Target, a PqqD family protein from Nitrospiraceae: MADCVSTMTVPGTTGTSIDRRELDRIGLRSSPDVQGTTMDGETVLLNLSSGRYYTLNRLGSVIWEHCTGQNTIADIHAAICDRFDVVPSRALDDLIDLINELIQEGLLQQERR

Starting binder, a 63-residue minibinder: SNYEFVKLLRKQAGAEEEEVYPEKNQKKKKGKAGKKMKVGDFSDLSPEEQEMLLKLLEEQKNQ

The site had two parts. On the target's strands, binder residues 38 to 42 paired backbone to backbone with target G51, Y53 and T55, while the two binder helices covered target T37, V44, L46 and Y53. On the target's helical side, binder M37 sat among target Y54, L56, L98 and L102, and a long binder loop ran past target R58, L59 and C81 to V86.

All structures and binding effects described here were computed, and none was measured. Replacements always refer to the binder, and each variant was compared with the baseline, the best design up to that point.

## Variant 1: E23L/K24R

Binder E23 formed salt bridges with target R58 and R83 and lay against F84, while binder K24 ran along target residues 81 to 85. Replacing both was predicted to leave binding about unchanged, and the starting design remained the baseline.

Binder L23 still touched target R58 and F84, and binder R24 hydrogen-bonded to the backbone of target C81, D82 and F84. Either the salt bridges mattered little or arginine's extra hydrogen bonds made up for them.

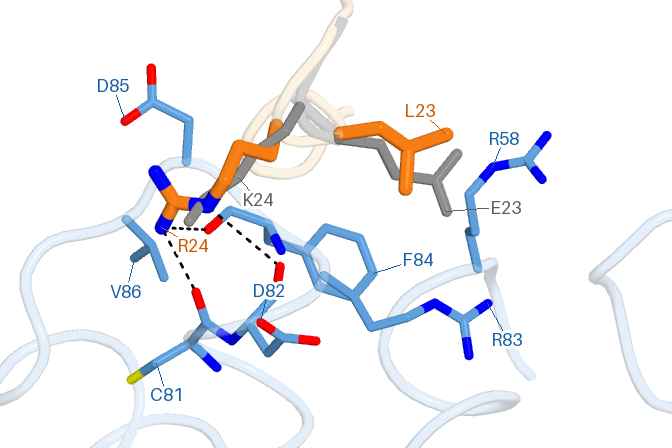
E23L/K24R near target R58 and C81 to V86, with old side chains in gray, new ones in orange and target residues in blue. Here and below, any dashes link polar atoms that lie close in one sampled model; the description keeps to bonds found in a majority of the models.

## Variant 2: E23L/L45E

E23L again removed the glutamate facing the two target arginines, this time together with binder L45, which rested on target Y53. The pair was predicted to weaken binding greatly.

The binder could not be placed reliably on the target. Since E23L had been tolerated alongside K24R, suspicion fell on L45E, which put a charge where a nonpolar side chain had covered an aromatic ring.

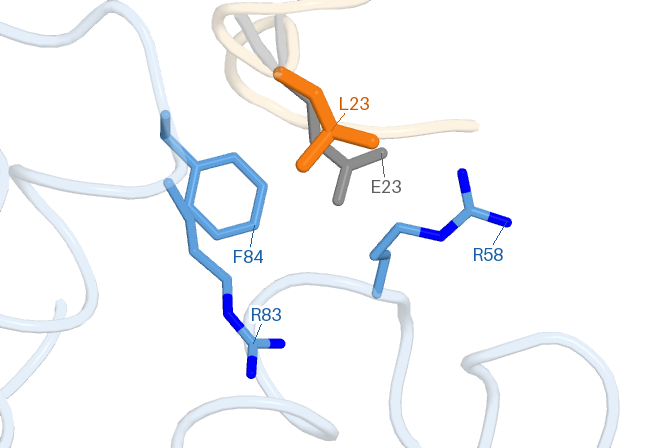
E23L with target R58, R83 and F84.

## Variant 3: E23W/F42Q

Besides E23, this variant replaced binder F42, whose ring lay against target L46 and G51 and whose backbone bonded to G51. It was a far poorer predicted binder.

No dependable binding arrangement emerged. Glutamine may have been too polar to cover target L46, or tryptophan too bulky beside the target arginines; the two effects could not be separated.

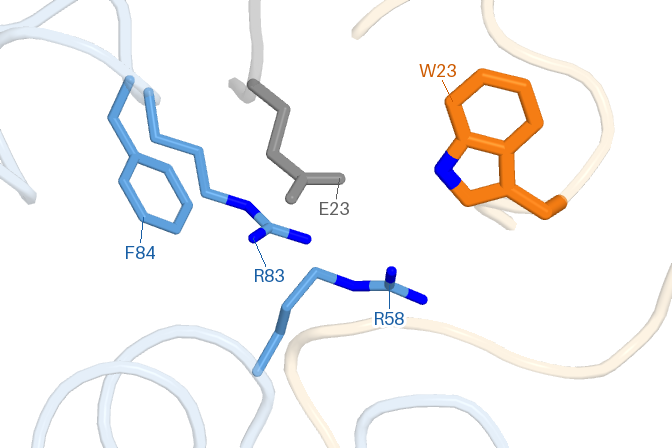
E23W near target R58, R83 and F84, with the variant laid onto the earlier design's pose.

## Variant 4: D41P

Binder D41, at the end of the pairing strand, only grazed target G51, R52 and Y53. Proline here was predicted to be harmful.

The modelled complex became uncertain. Proline lacks a backbone NH and restricts backbone angles, so it probably disturbed the strand between binder residues 40 and 42, both hydrogen-bonded to the target.

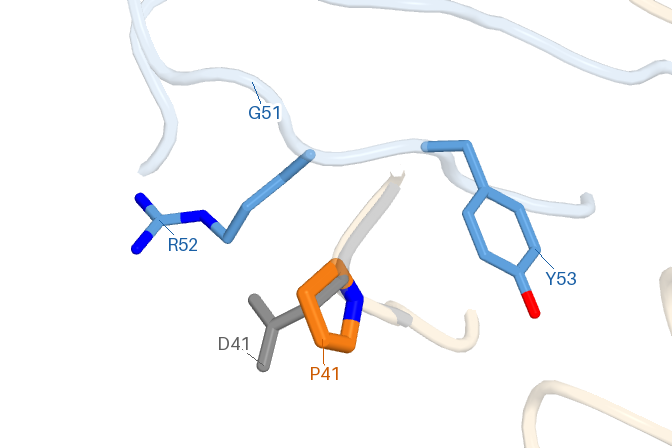
D41P beside target G51, R52 and Y53.

## Variant 5: L9F/L54A

Binder L9, in the first helix, nestled against target V44 and Y53; binder L54, in the second, hardly reached target L46. Together the replacements were predicted to weaken binding.

Their contacts could not be read with confidence. Phenylalanine may have crowded a space suited to leucine, or alanine may have loosened the binder's own packing.

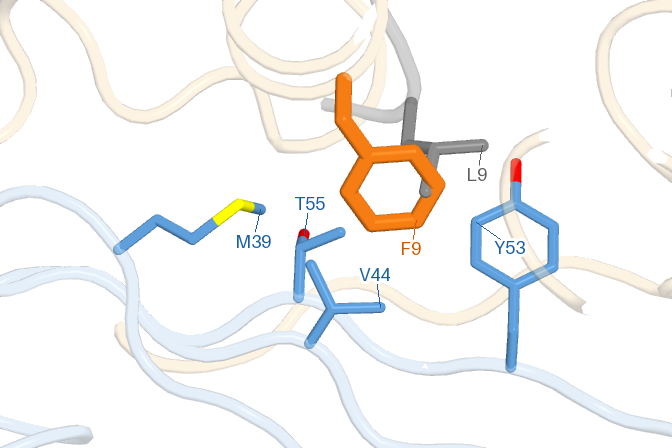
L9F among target M39, V44, Y53 and T55.

## Variant 6: V20P

Binder V20, in the long loop, made only glancing contact with target N57. Its replacement was predicted to strengthen binding, and this variant became the baseline.

Binder P20 settled against target L59, and neighboring E19 gained contact with target N57 and a hydrogen bond to the R58 backbone. Hydrogen bonds from binder K35 and Q60 were lost. Proline plausibly stiffened the loop in a shape that suited the target while adding a nonpolar contact.

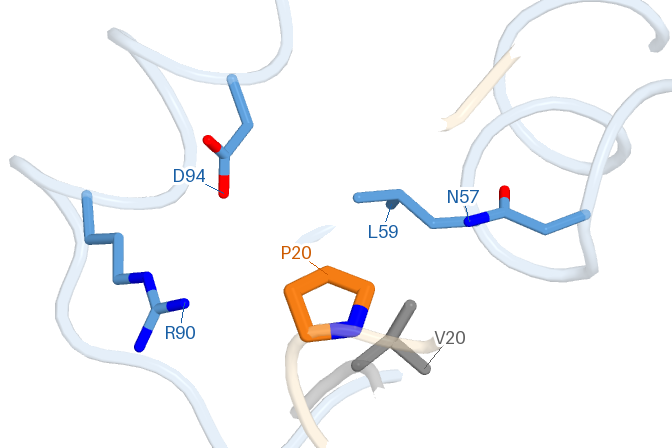
V20P with target N57, L59, R90 and D94.

## Variant 7: L9F/L57S

L9F, at the contact with target V44 and Y53, was now paired with a replacement of binder L57, which covered target Q35, G36, T37 and L46. Predicted binding weakened sharply.

No trustworthy complex was obtained. Small, polar serine would leave much of the leucine's patch uncovered, although L9F may have shared the blame.

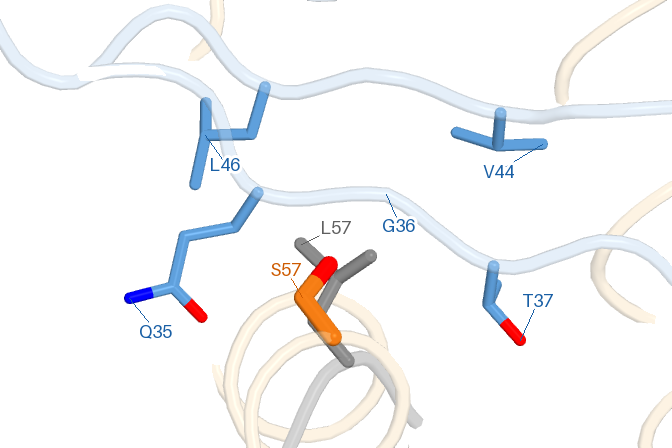
L57S with target Q35, G36, T37, V44 and L46.

## Variant 8: S43V/L53M

Binder S43 sat at the fringe of the interface near target G51, and binder L53 leaned on target Y53. The result was a poorer predicted binder.

Binder V43 made no lasting contact, and binder M53 reached target L46 as well as Y53, while binder V6 lost target M39. The longer methionine may have shifted the helices, but the contacts did not settle which replacement was responsible.

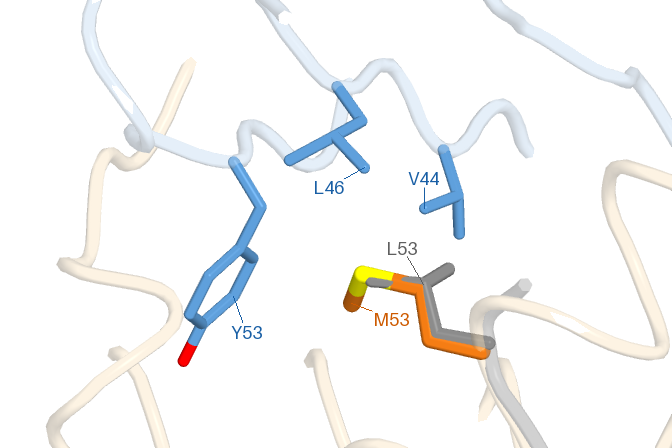
L53M near target V44, L46 and Y53.

## Variant 9: E23P/F42N

Binder E23 still bridged target R58 and R83, and binder F42 still covered target L46. Changing both was predicted to be very harmful.

As with E23W/F42Q, the binder's position was left in doubt. Both variants exchanged the F42 ring for a polar amide, which suggested a need for hydrophobic bulk there, though proline at 23 could also have distorted the loop.

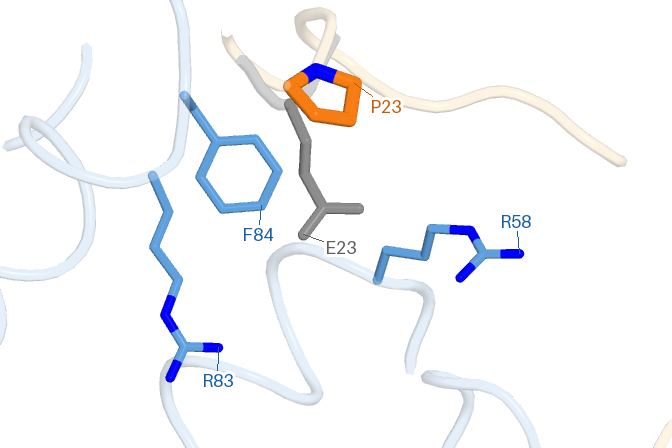
E23P beside target R58, R83 and F84.

## Variant 10: E23V/K24L

Binder E23 and K24 held the loop against target R58 and residues 81 to 85, with K24 hydrogen-bonded to the backbone of target C81 and R83. Two nonpolar replacements were predicted to weaken binding.

Binder V23 kept only target F84, and binder L24 just brushed target D85. Unlike arginine, leucine cannot donate side-chain hydrogen bonds to backbone carbonyls, which may explain the contrast with E23L/K24R.

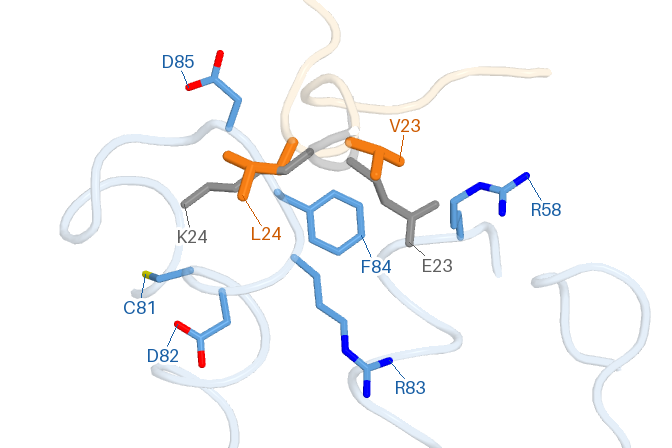
E23V/K24L with target R58 and C81 to D85.

## Variant 11: K35E

Binder K35, in the loop leading into the strand, scarcely touched target N57. Reversing its charge was predicted to be harmful.

Glutamate made equally little contact, and binder E19 and Q60 even gained hydrogen bonds, so the contacts offered no explanation. Longer-range repulsion from acidic target residues such as D94 was one possibility.

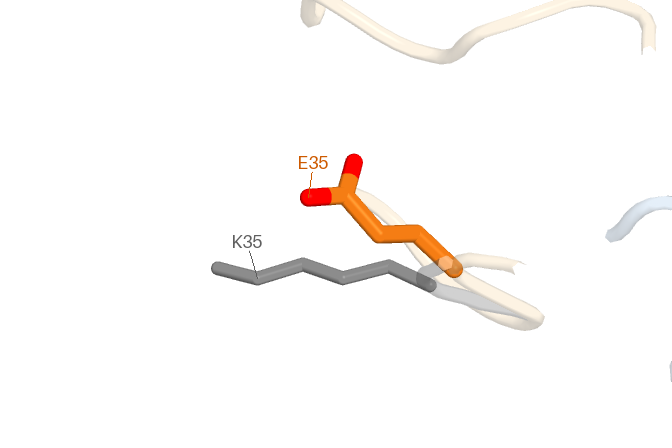
K35E, with no target residue close enough to be drawn.

## Variant 12: L57H

Binder L57, which spanned target Q35, G36, T37 and L46, was now replaced alone. Histidine gave a poorer predicted binder.

It retained only target Q35, although binder L53 picked up target L46. A flat, polar ring apparently fitted this patch less well than leucine, consistent with the outcome of L9F/L57S.

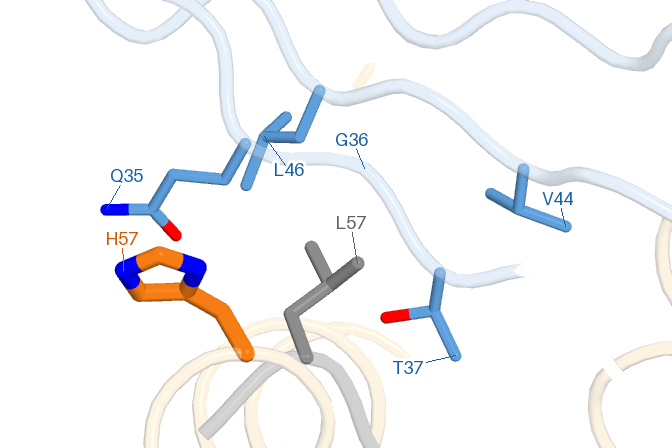
L57H against target Q35, G36, T37, V44 and L46.

## Variant 13: L53Y

Binder L53 lay against the ring of target Y53. A tyrosine in its place was predicted to weaken binding severely.

The binder no longer had a well-defined position. Taken with S43V/L53M, this suggested that the space between the second helix and the target's strands suited leucine better than longer or larger side chains.

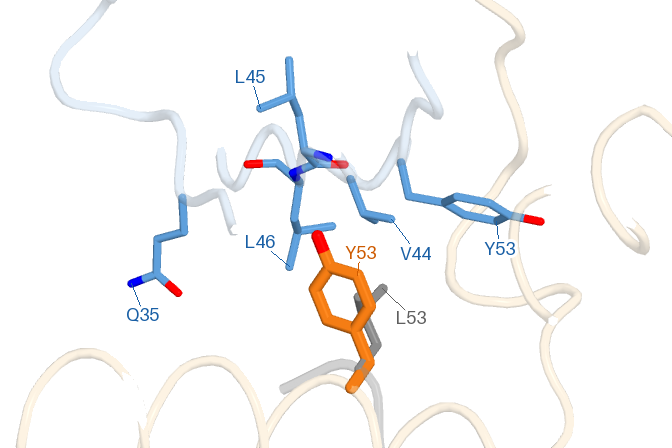
L53Y among target Q35, V44, L45, L46 and Y53.

## Variant 14: E19I/Y21M

Binder E19 hydrogen-bonded to the backbone of target R58 and L59 but lay near the like charge of target E42. Binder Y21 touched target L59, F84, V86 and R90 and hydrogen-bonded to D94. The double replacement was predicted to be harmless, though no improvement, and was not kept.

Neither new side chain held a stable contact, and binder P20 and P22 lost contacts too. Relief of the repulsion and new contacts from binder K35 and M37 may have compensated, but so small an effect was hard to explain.

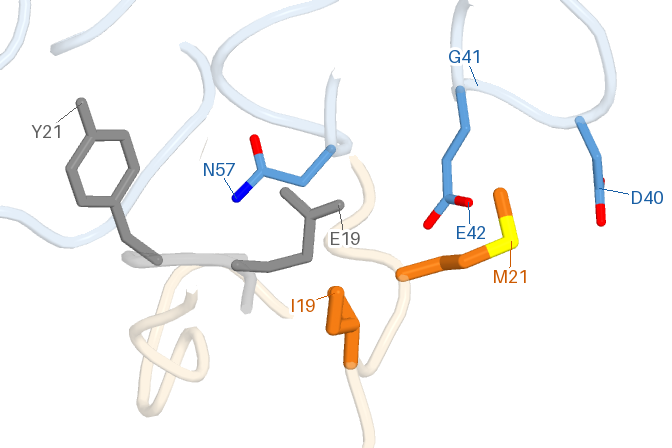
E19I/Y21M near target D40, G41, E42 and N57, with the old binder laid onto the new pose.

## Variant 15: K38Y/G40K

Binder K38 and G40 paired through their backbones with target T55 and Y53, respectively. Replacing them was predicted to strengthen binding greatly, and the new baseline carried both along with V20P.

Both backbone pairings survived, and binder K40 now lay against target Y53. Elsewhere, binder K7 gained a salt bridge with target E42 and binder M37 gained contact with target L98. Tyrosine and lysine both suit a strand better than flexible glycine does, so a steadier strand and better cover of target Y53 were likely reasons, though neither replacement was tested alone.

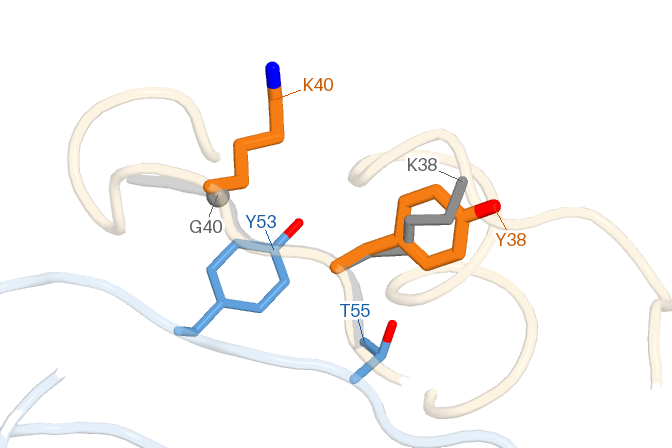
K38Y/G40K with target Y53 and T55.

## Variant 16: E19D

Binder E19 touched target N57 and R58, hydrogen-bonding to N57 and to the backbone of R58 and L59. Shortening it by one carbon was predicted to be harmful.

Binder D19 kept the bonds to the backbone but lost target N57, as did binder R10. Because E19I/Y21M had been tolerated, glutamate was not indispensable; aspartate may have kept the cost of a confined charge while making fewer contacts.

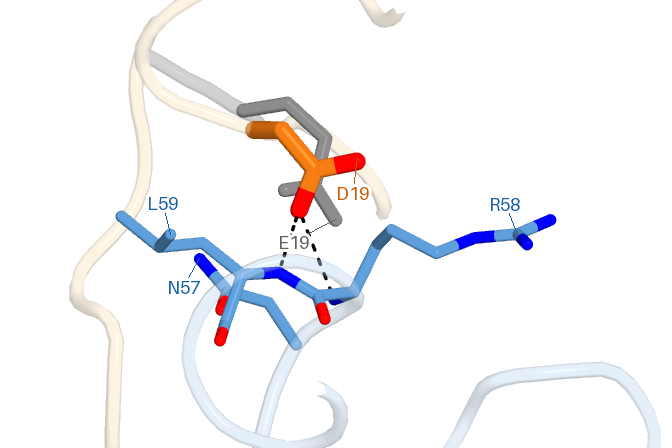
E19D with target N57, R58 and L59.

## Variant 17: P22Y/K24E

Binder P22 paired its backbone with target D85, and binder K24 lay along target residues 81 to 85. This variant was a poorer predicted binder.

Binder Y22 reached target L59, I80, F84, V86 and D94, much the same area that binder Y21 had covered, while binder E24 held no contact and E18 and E19 lost hydrogen bonds. The loop seemed to have shifted, perhaps partly because glutamate was repelled by target D82 and D85.

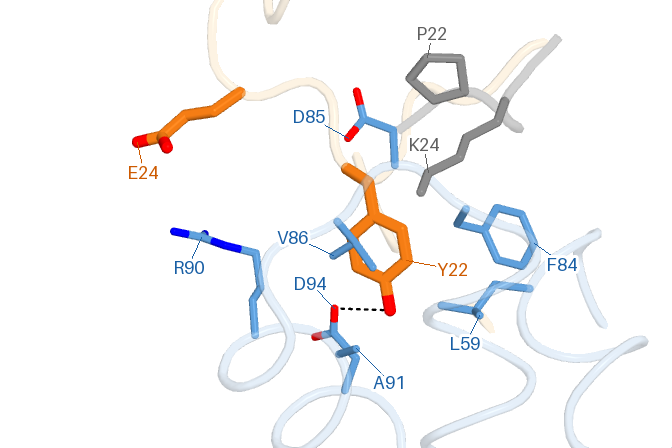
P22Y/K24E near target L59, F84 to V86, R90, A91 and D94, with the old binder laid onto the new pose.

## Variant 18: Q12R/E17D

Binder Q12, in the first helix, made marginal contact with target Y53, and binder E17 had no consistent partner. The pair was predicted to be helpful and joined the baseline.

Binder R12 remained marginal, binder D17 stayed free, and binder R10 lost its contact with target N57. The interface did not explain the gain, which may have arisen within the binder itself.

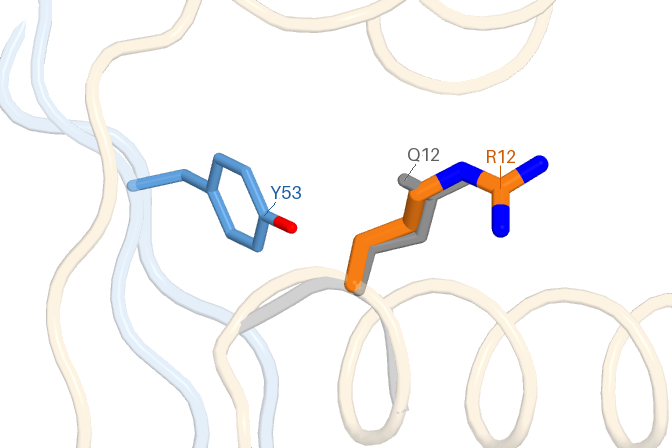
Q12R near target Y53.

## Variant 19: E23V/Y38V

Binder E23 touched target R58, R83 and F84, forming a salt bridge with R58, and binder Y38 paired with target T55. Two valines were predicted to weaken binding substantially, so the baseline stood.

Binder V23 again kept only target F84. Binder V38 preserved the backbone pairing, but binder L9 and A13 lost interactions with target Y53. Valine was probably too short at 23, and the missing tyrosine may have helped position the first helix.

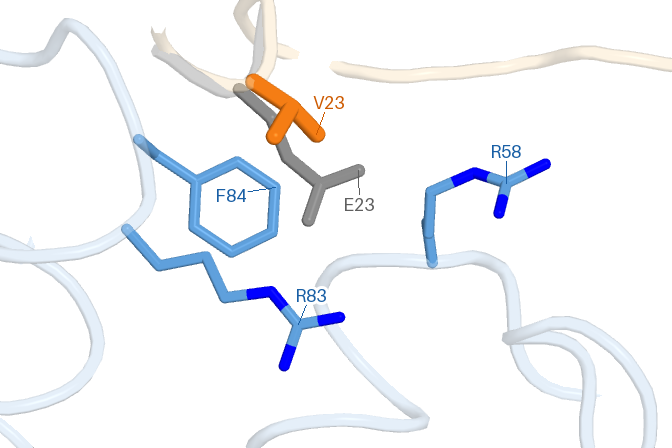
E23V with target R58, R83 and F84.

## The resulting design

The best design was variant 18, which carried Q12R/E17D/V20P/K38Y/G40K. It was a far better predicted binder than the start, with a confidently modelled interface.

Its sequence: SNYEFVKLLRKRAGAEDEEPYPEKNQKKKKGKAGKKMYVKDFSDLSPEEQEMLLKLLEEQKNQ

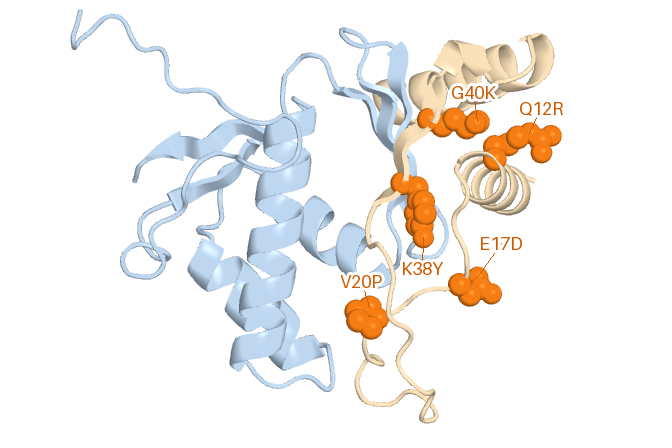
The whole final complex, with the target in pale blue, the binder in pale orange and side chains that differ from the start as orange spheres.

The predictions favored a binder strand paired with target G51, Y53 and T55, with tyrosine at 38 and lysine at 40 as a pair, and without proline at 41. Around it they favored hydrophobic side chains of the existing size: binder L9, L45 and L53 on target Y53, binder F42 on target L46, and binder L57 across target Q35 to T37. Variants that made these positions polar or bulkier were all poorer predicted binders, though only 53 and 57 were changed alone. Binder M37 was well embedded on the helical side, but was never varied.

In the long loop, the predictions favored proline at 20 against target L59 and a long, positive side chain at 24 for the backbone around target C81. At 23, glutamate or leucine, the latter alongside K24R, kept contact with target R58, whereas valine did not. They argued against aspartate at 19 and glutamate at 35, and against the combinations that put leucine or glutamate at 24.